The target is general transcription and DNA repair factor IIH subunit TFB5 from Didymosphaeriaceae.

Target sequence: MVKAVPGVLVKCDPSIKALILNLDKEFGNQYVIEDLGDEEHLLVKNDRIQELKRRVQEEISKRIETKLDEDE

Starting antibody Fv, with heavy and light chains each numbered sequentially: VH: DVKLVESGGGLVKLGGSLKLSCAASGFTFSDYSMSWVRQTPEKRLELVATILSFLGITYHPDTMKGRFTISRDNAKNTLYLQMSSLKSEDTALYYCARAQVGQPTVLDYWGQGTTLTVSS VL: DVVMTQTPLSLPVSLGDPASISCRSSQSSLQSNGDTYVHWYLQKPGQSPKLLIYKVSNRASGVPDKFSGSGSGTDFTLKISRVEAEDQGVYFCSQSYLVNTTFGGGTKLEIK

The two are predicted to dock like this:
């Protein structure tokens, strides 16, 4: 028997969605239930939302910082 | 009609604290990412902070980090900016701005702004 | 931060003439998804900024087609085909990488 996984539908910018999908792959597909293909939404596991938020905030800061360092 | 009304600006001493508010109406507030952008006396525009509709993720540029905190209350349709350790360079007109849905850097509506003056 | 350099700083133009404003970024604004996050705003006298162009060349809702944007890499241009009195004000470009945004210093367009 397969149990349903509780999910939350979230809207996001395409560049943020791409970042999330990459993080999900990096961490063993533990955050995203489904990419519905409508460029602006993801179905995210309900019990992983706060951890995903933390990792996305960290990754955004890291990528911005790394980008600036490329010219310096 | 989309409306953004900033408030809470004023005169504050160096090192002081102040909280700005932005009352939003005319749209589904929770669907939109929001930003604070300031205009200095030299008329330069600077991003102060962004809060995404996506999970309430926030971003503060390094010069604002640790001193300013963006937040939102979706039940009250209100955006906030908590400011502390204020410096003279924080003197500016502070705008509340709404981002286009799904495009958090595309600021499609700006309020009239509220002025912060930091004095010694 | 990425520096956006606008030229010219001041742009006097005759009524009905075309105008061109240039913006150069110190780094590419190309995102990993292939989009370029360069935007243009107009701040008319006594008003707050208003969006004109987003992602290089897309006109915002209600913006006349006399405004057009172009560019790639680090060089971007806003063109106005026929300047009218209501086009006066300060034009700002911006670039973003993810959620971080920096603005150009502005170009003041005036009817001479």
């Amino acid at each position: 028997m397969v149990k349903a996984v509780p999910g939350v539908l979230v809207k996001c910018d395409p560049s943020i969605k791409a970042l999330i999908l990459n993080l999900d792959k990096e961490f063993g597909n533990q955050y995203v239930i489904e990419d519905l293909g409508d460029e602006e939404h993801l179905l995210v596991k309900n019990d992983r939302i706060q951890e995903l938020k933390r990792r996305v905030q960290e990754e955004i800061s890291k990528r911005i910082e790394t980008k600036l360092d490329e010219d310096e | 009609d989309v409306k953004l009304v900033e408030s809470g600006g004023g005169l504050v001493k160096l090192g002081g604290s102040l909280k700005l508010s932005c009352a939003a109406s005319g749209f589904t507030f929770s669907d939109y990412s929001m930003s604070w952008v300031r205009q200095t006396p030299e008329k330069r525009l600077e991003l102060v902070a962004t809060i995404l509709s996506f999970l309430g993720i926030t971003y503060h540029p390094d010069t604002m980090k640790g001193r300013f905190t963006i937040s939102r209350d979706n039940a009250k349709n209100t955006l906030y900016l908590q400011m502390s350790s204020l410096k003279s360079e924080d003197t500016a007109l502070y705008y509340c701005a709404r981002a286009q849905v799904g495009q958090p850097t595309v600021l499609d509506y700006w309020g009239q702004g509220t002025t912060l003056t930091v004095s010694s | 931060d990425v520096v956006m350099t606008q030229t010219p700083l001041s742009l006097p133009v005759s009524l009905g003439d075309p105008a061109s404003i240039s913006c150069r970024s110190s780094q590419s604004s190309l995102q990993s998804n292939g989009d370029t996050y360069v935007h243009w705003y107009l701040q008319k006298p006594g008003q707050s900024p208003k969006l004109l162009i987003y992602k290089v060349s897309n006109r915002a809702s209600g913006v006349p087609d006399k405004f057009s944007g172009s560019g790639s890499g680090t060089d971007f241009t806003l063109k106005i085909s026929r300047v009218e009195a209501e086009d006066q004000g300060v034009y700002f470009c911006s670039q973003s990488y993810l959620v971080n945004t920096t603005f150009g210093g502005g170009t003041k367009l005036e009817i001479k």

Every structure and effect described here is a computed prediction, not a measurement.

## Mutant 1

Heavy Phe54→Tyr/Leu55→Pro lowers computed binding relative to the starting design. Both positions lie in CDR-H2. In the starting design, heavy Phe54 rests against the target's Val10, Cys12, Ile16 and Ile20, while heavy Leu55 contacts target Ile49 and Lys53 and hydrogen bonds to Lys53 through its backbone. The mutant's placement on the target is too uncertain for new contacts to be assigned. A hydroxyl may be unwelcome on this nonpolar surface, or proline may distort the loop, but the two effects cannot be separated. The starting design remains the running best.

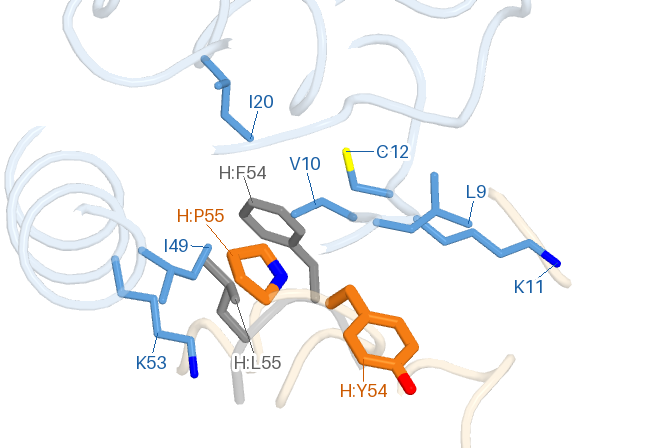
Heavy Phe54→Tyr/Leu55→Pro with target Val10, Cys12, Ile20, Ile49 and Lys53, showing old side chains in gray, new ones in orange and target residues in blue. Each close-up shows one of several predicted models, with close polar atoms joined by dashes; the text goes by what most predictions agree on, which may be fewer bonds.

## Mutant 2

With heavy Val101→Ser, computed binding goes up. The valine, in CDR-H3, makes no consistent contact with the target, whereas the serine hydrogen bonds to Lys11 on a target strand. Heavy Phe54 also gains a contact with target Val56. A small hydroxyl side chain probably suits this charged spot better than a branched hydrocarbon that cannot form such a bond. The mutant becomes the running best.

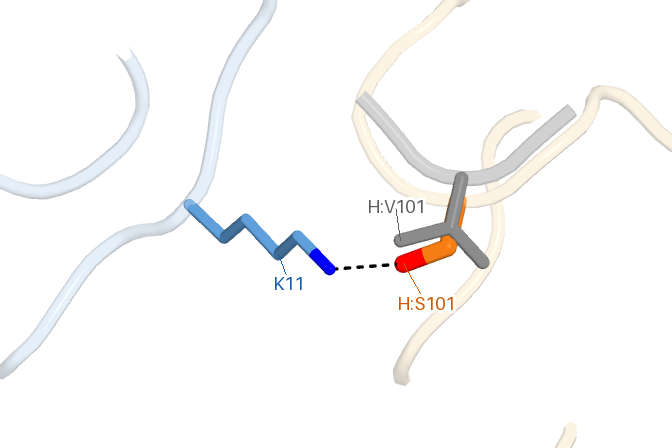
Heavy Val101→Ser beside target Lys11.

## Mutant 3

Computed binding rises with heavy Ser53→Asn/Pro104→Leu. In CDR-H3, heavy Pro104 contacts only target Asp13. Leucine keeps that contact, reaches Ile16 on the adjoining target helix and forms a backbone hydrogen bond to Asp13. In CDR-H2, heavy Ser53 grazes target Lys11, and the asparagine makes similarly faint contact with Lys11, Cys12 and Asp13. Elsewhere, heavy Leu52 now meets target Ile16, while light Tyr37 loses its hydrogen bond to target Asp13.

Replacing proline frees a backbone NH and extends the nonpolar reach of the side chain, which could explain the gain, although neither substitution is tested alone. Both are carried forward.

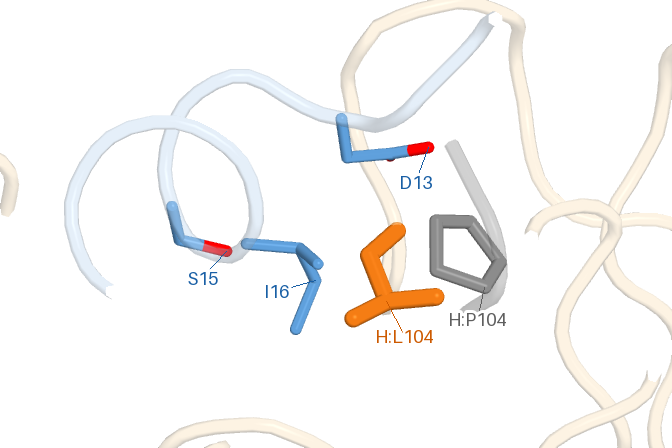
Heavy Pro104→Leu with target Asp13, Ser15 and Ile16.

## Mutant 4

Heavy Leu55→Glu leaves computed binding about the same. Like leucine, the glutamate lies against target Ile49 and Lys53 and keeps the backbone hydrogen bond to Lys53. Its methylene groups may stand in for the leucine's nonpolar surface, but no salt bridge to the lysine appears. Across the interface, light Gln27 loses its packing against target Lys67. The running best retains heavy Leu55.

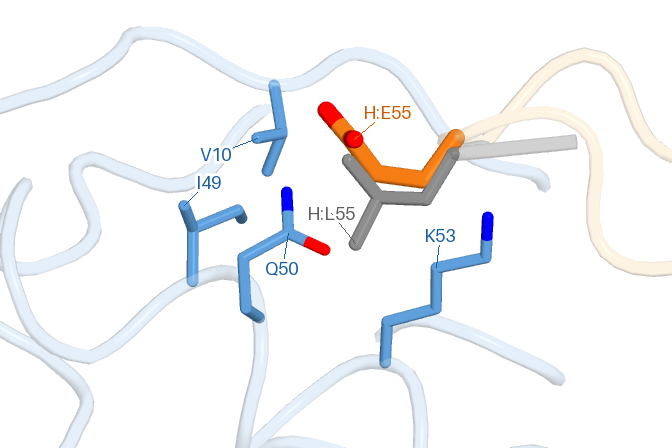
Heavy Leu55→Glu among target Val10, Ile49, Gln50 and Lys53.

## Mutant 5

Heavy Leu55→Ser sends computed binding sharply down. Serine preserves the contact and backbone hydrogen bond with target Lys53 but no longer reaches target Ile49. Heavy Phe54 picks up Ile49 and gives up target Cys12, heavy Leu52 loses target Ile16, and light Tyr37 regains its bond to target Asp13.

Since glutamate is tolerated and serine is not, side-chain length seems to matter more here than strict hydrophobicity. A short residue may leave a gap that disturbs the packing of the whole loop. The substitution is dropped.

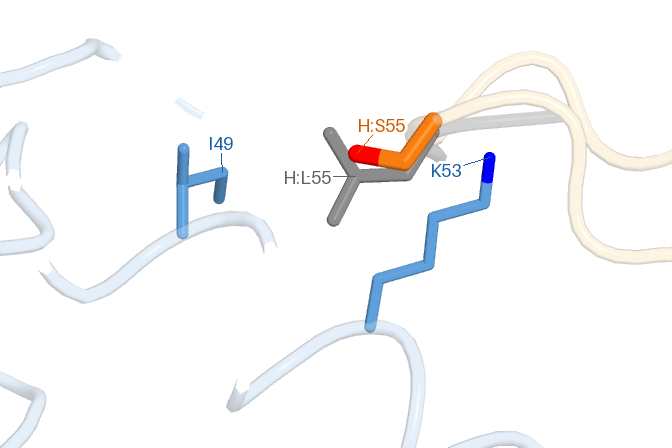
Heavy Leu55→Ser with target Ile49 and Lys53.

## Mutant 6

For heavy Gly56→Asp/light Tyr97→Phe, computed binding goes up. Neither glycine nor aspartate at heavy position 56, in CDR-H2, touches the target consistently. At light position 97, in CDR-L3, phenylalanine lies along the same helical target residues as tyrosine does: Arg63, Ile64 and Lys67. The only new contact is between heavy Phe54 and target Leu52.

These contacts do not clearly account for the gain. The aspartate could influence the loop's shape or complement nearby positive charge on the target, but neither substitution can be credited individually. The pair enters the running best.

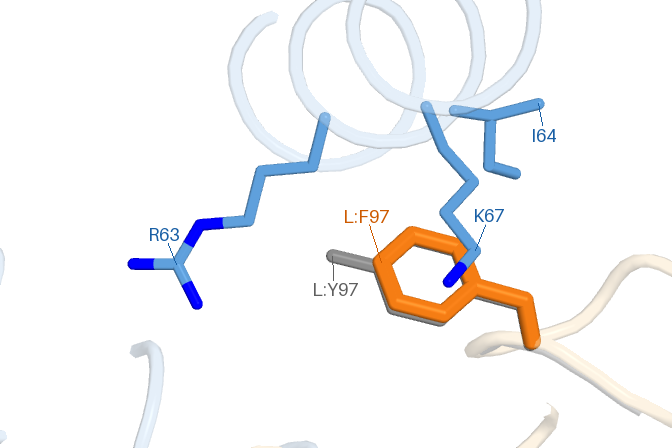
Light Tyr97→Phe against target Arg63, Ile64 and Lys67.

## Mutant 7

Computed binding goes down with heavy Phe54→Leu. In the running best, the phenyl ring spans target Val10, Cys12, Ile16, Ile20, Leu52 and Val56, a nonpolar pocket formed by a strand, a loop and helices. Leucine retains only Val10 and Cys12, so it is probably too small to fill the site.

Nearby, heavy Ser101, which hydrogen bonds to target Glu40 in the running best, switches to target Lys11. Heavy Asp31 loses its packing against Lys11, and heavy Gln103 loses a backbone bond to target Asp13, while light Gln27 gains a hydrogen bond to target Asp71. Heavy Phe54 stays.

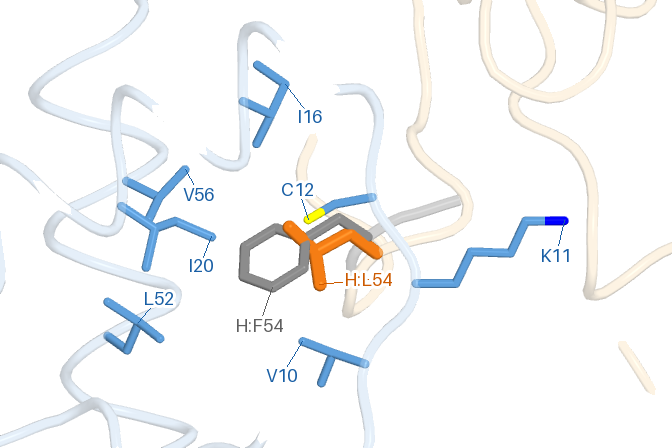
Heavy Phe54→Leu with target Val10, Cys12, Ile16, Ile20, Leu52 and Val56.

## Mutant 8

Light Tyr37→Asp raises computed binding. This CDR-L1 tyrosine hydrogen bonds to target Asp13 in the starting design, but in the running best it merely brushes target Ser15. The aspartate has no lasting contact with the target, and light Leu98 loses its contact with target Ile60. The contacts therefore do not explain the improvement, though removing a bulky, little-used ring might let neighboring loops settle. The mutant becomes the running best.

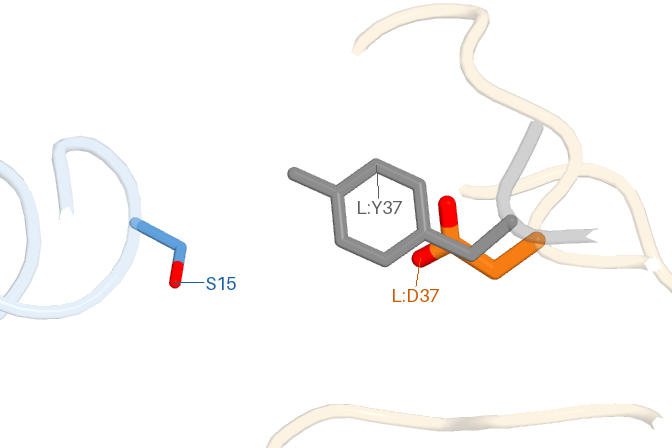
Light Tyr37→Asp near target Ser15.

## Mutant 9

With heavy Leu104→Phe, computed binding falls. Phenylalanine reproduces the leucine's contacts with target Asp13 and Ile16, including the backbone hydrogen bond to Asp13, so no lost interaction explains the decline. The larger, rigid ring reaches nothing new and may fit less comfortably where the target's loop runs into its helix. Heavy Leu104 is kept.

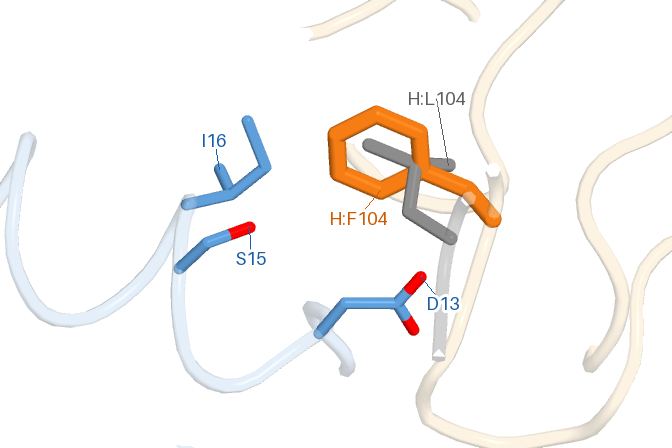
Heavy Leu104→Phe with target Asp13, Ser15 and Ile16.

## Mutant 10

Heavy Asp31→Ser/light Phe97→Tyr makes no appreciable difference to computed binding. Heavy Asp31, in CDR-H1, lies against target Lys11 and forms a salt bridge with it, whereas serine makes only marginal contact. The restored light Tyr97 meets target Arg63, Ile64 and Lys67 just as phenylalanine does. Heavy Thr58 loses its backbone hydrogen bond to target Gln57.

Unless the substitutions offset each other, the salt bridge contributes little and either aromatic residue serves at light position 97. The running best is unchanged.

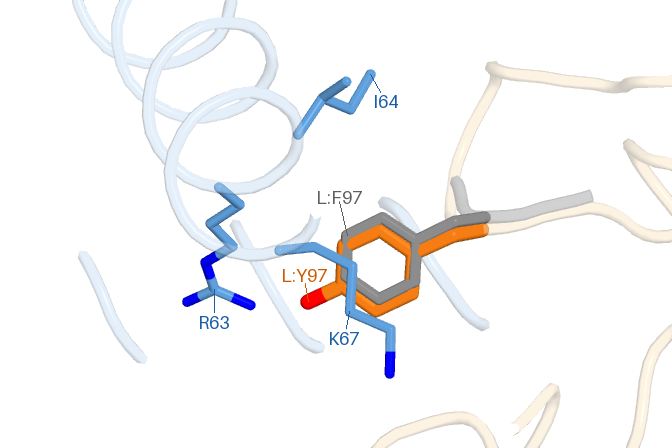
Light Phe97→Tyr against target Arg63, Ile64 and Lys67.

## Mutant 11

Computed binding drops steeply with heavy Gly102→Leu/Leu104→Trp. In CDR-H3, heavy Gly102 only skims target Asp13, Pro14 and Glu40, and leucine makes firmer contact with Pro14 and Glu40. The tryptophan still touches target Asp13 and Ile16, but the backbone hydrogen bonds to Asp13 from heavy positions 103 and 104 both disappear. Heavy Asp31 also loses its packing against target Lys11, while light Leu98 regains target Ile60.

The added bulk, or the loss of glycine's flexibility, plausibly shifts the CDR-H3 backbone away from Asp13. The share due to each substitution is unknown, and neither is kept.

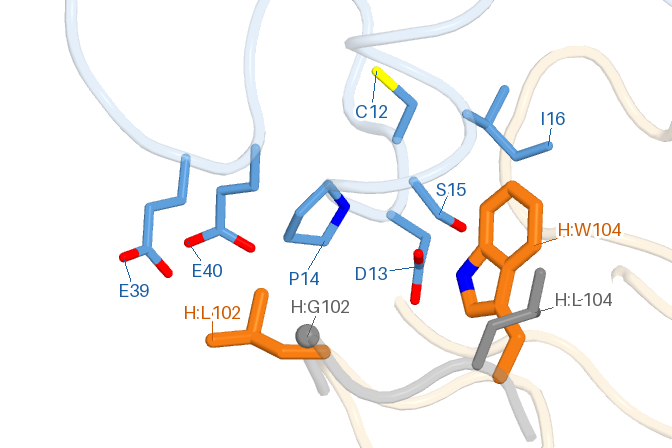
Heavy Gly102→Leu/Leu104→Trp with target Asp13, Pro14, Ile16 and Glu40.

## Mutant 12

Heavy Phe54→Tyr, this time alone, brings computed binding down. Tyrosine keeps target Val10, Cys12 and Ile16, adds Lys11, and hydrogen bonds to both the backbone and side chain of Asp13. However, it gives up the phenylalanine's contacts with target Ile20, Leu52 and Val56.

Around it, heavy Asp56 gains a salt bridge to target Lys53 and heavy Ser101 a hydrogen bond to target Lys11. Heavy Asp31 and heavy Leu52 lose their packing against target Lys11 and Ile16, respectively, and heavy Leu55 loses its backbone bond to target Lys53. The hydroxyl appears to draw the ring out of the pocket toward polar partners, and the new bonds do not seem to repay the lost packing. The running best keeps phenylalanine.

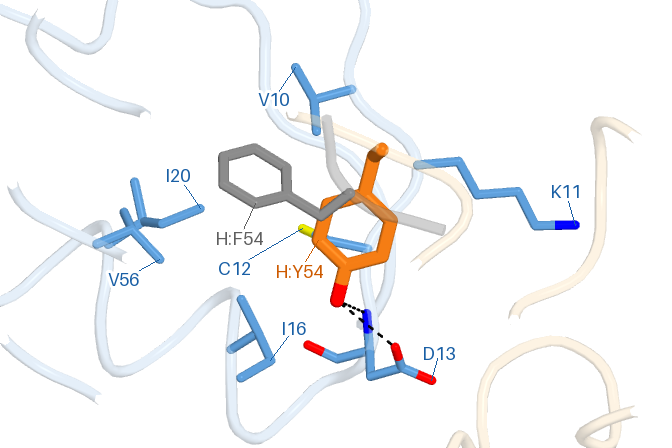
Heavy Phe54→Tyr with target Val10, Cys12, Asp13, Ile16, Ile20 and Val56.

## Mutant 13

Computed binding goes down for heavy Leu104→Tyr. The tyrosine retains the leucine's contacts with target Asp13 and Ile16 and its backbone hydrogen bond to Asp13. Neighboring heavy Gln103, however, loses its own backbone bond to Asp13, while light Leu98 regains target Ile60. Together with the phenylalanine and tryptophan mutants, this suggests that aromatic rings fit the site less well than leucine. The substitution is not carried forward.

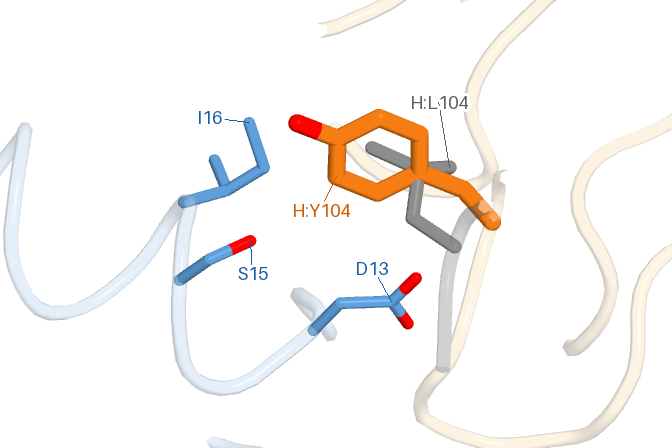
Heavy Leu104→Tyr with target Asp13, Ser15 and Ile16.

## Mutant 14

Heavy Tyr59→Phe holds computed binding roughly level. Either ring at this CDR-H2 position rests on target Ile64, and no other contact changes. The interaction appears to depend on the ring, with little contribution from the hydroxyl. Heavy Tyr59 remains in the running best.

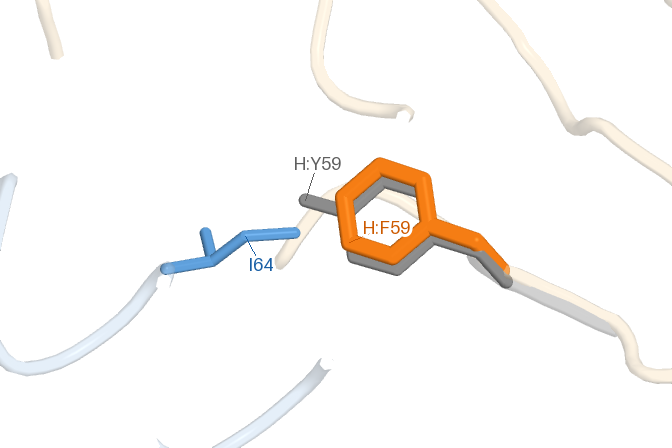
Heavy Tyr59→Phe against target Ile64.

## Mutant 15

With heavy Asn53→His/light Ser28→Asn, computed binding declines. Heavy Asn53 sits at the fringe of target Lys11, Cys12 and Asp13, whereas histidine presses against Lys11 and Cys12 and hydrogen bonds to the Lys11 backbone. In CDR-L1, light Ser28 has only slight contact with target Lys67, and the asparagine forms a backbone hydrogen bond to it. Heavy Asp31 loses its packing against target Lys11.

Both substituted residues gain interactions, so the contacts offer little explanation for the decline. Crowding around Lys11 is possible, but neither substitution is isolated. Both are dropped.

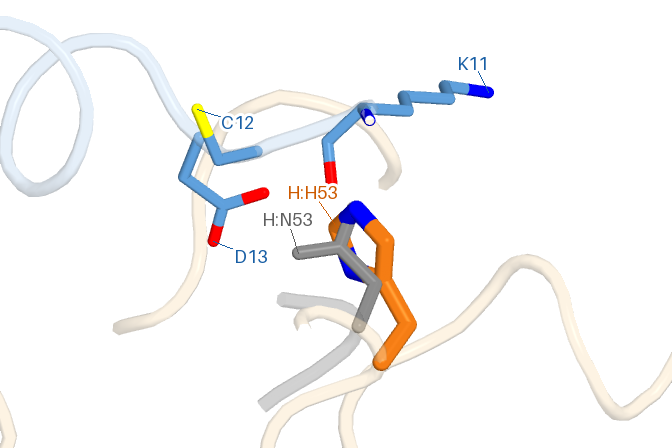
Heavy Asn53→His with target Lys11, Cys12 and Asp13.

## Mutant 16

Heavy Ile57→Trp/light Asn100→Met causes a large fall in computed binding. In CDR-H2, tryptophan meets the same helical target residues as isoleucine: Lys53, Val56 and Gln57. In CDR-L3, methionine keeps the asparagine's contact with target Ile64 and extends to Leu68. Light Asp1 gains a backbone hydrogen bond with target Leu68, and light Asn33 gains contact with target Ser15.

Meanwhile, heavy Leu52 and Phe54 both lose target Ile16, heavy Phe54 picks up target Ile49, and heavy Asp31 loses its packing against target Lys11. The larger side chains may tilt the antibody and loosen its hold around Ile16, though which is responsible is unresolved. The running best stands.

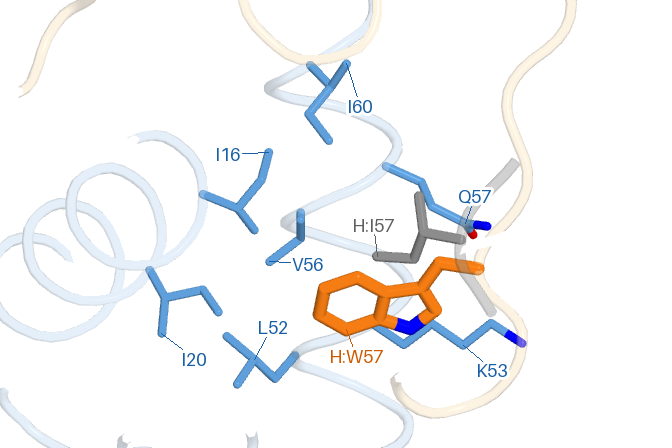
Heavy Ile57→Trp with target Ile16, Lys53, Val56, Gln57 and Ile60.

## Final design

The best design overall is mutant 8, which carries heavy Ser53→Asn/Gly56→Asp/Val101→Ser/Pro104→Leu and light Tyr37→Asp/Tyr97→Phe. Its computed binding is far above that of the starting design, and its interface is predicted with confidence.

Final sequence: VH: DVKLVESGGGLVKLGGSLKLSCAASGFTFSDYSMSWVRQTPEKRLELVATILNFLDITYHPDTMKGRFTISRDNAKNTLYLQMSSLKSEDTALYYCARAQSGQLTVLDYWGQGTTLTVSS VL: DVVMTQTPLSLPVSLGDPASISCRSSQSSLQSNGDTDVHWYLQKPGQSPKLLIYKVSNRASGVPDKFSGSGSGTDFTLKISRVEAEDQGVYFCSQSFLVNTTFGGGTKLEIK

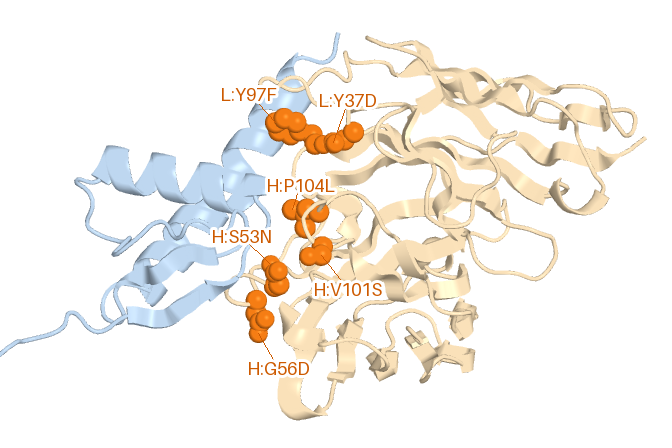
The whole final complex, with the target in pale blue, the binder in pale orange and side chains that differ from the start as orange spheres.

## What the predictions favor

The predictions favor a nonpolar core built on CDR-H2. Phenylalanine at heavy position 54 fills the target pocket of Val10, Cys12, Ile16, Ile20, Leu52 and Val56, where the smaller leucine and the more polar tyrosine both do worse. Heavy position 55 needs a side chain long enough to reach target Ile49, such as leucine or glutamate. Heavy Leu52 covers target Ile16, and heavy Ile57 lies along target Lys53, Val56 and Gln57.

In CDR-H3, the favored arrangement has a small polar serine at heavy position 101, within reach of target Lys11 or Glu40, and leucine at 104 against target Ile16. The backbone at heavy positions 103 and 104 hydrogen bonds to target Asp13. Around target Ile64, either phenylalanine or tyrosine appears adequate at heavy position 59 and light position 97, supported by light Leu98 and Asn100. Aspartate is preferred to tyrosine at light position 37, for reasons the contacts do not reveal.

The changes to avoid are a short side chain at heavy position 55, aromatic rings at heavy position 104, and the paired enlargements at heavy 102 and 104 or at heavy 57 and light 100. Extra hydrogen bonds do not reliably raise computed binding, particularly when they come at the expense of nonpolar packing.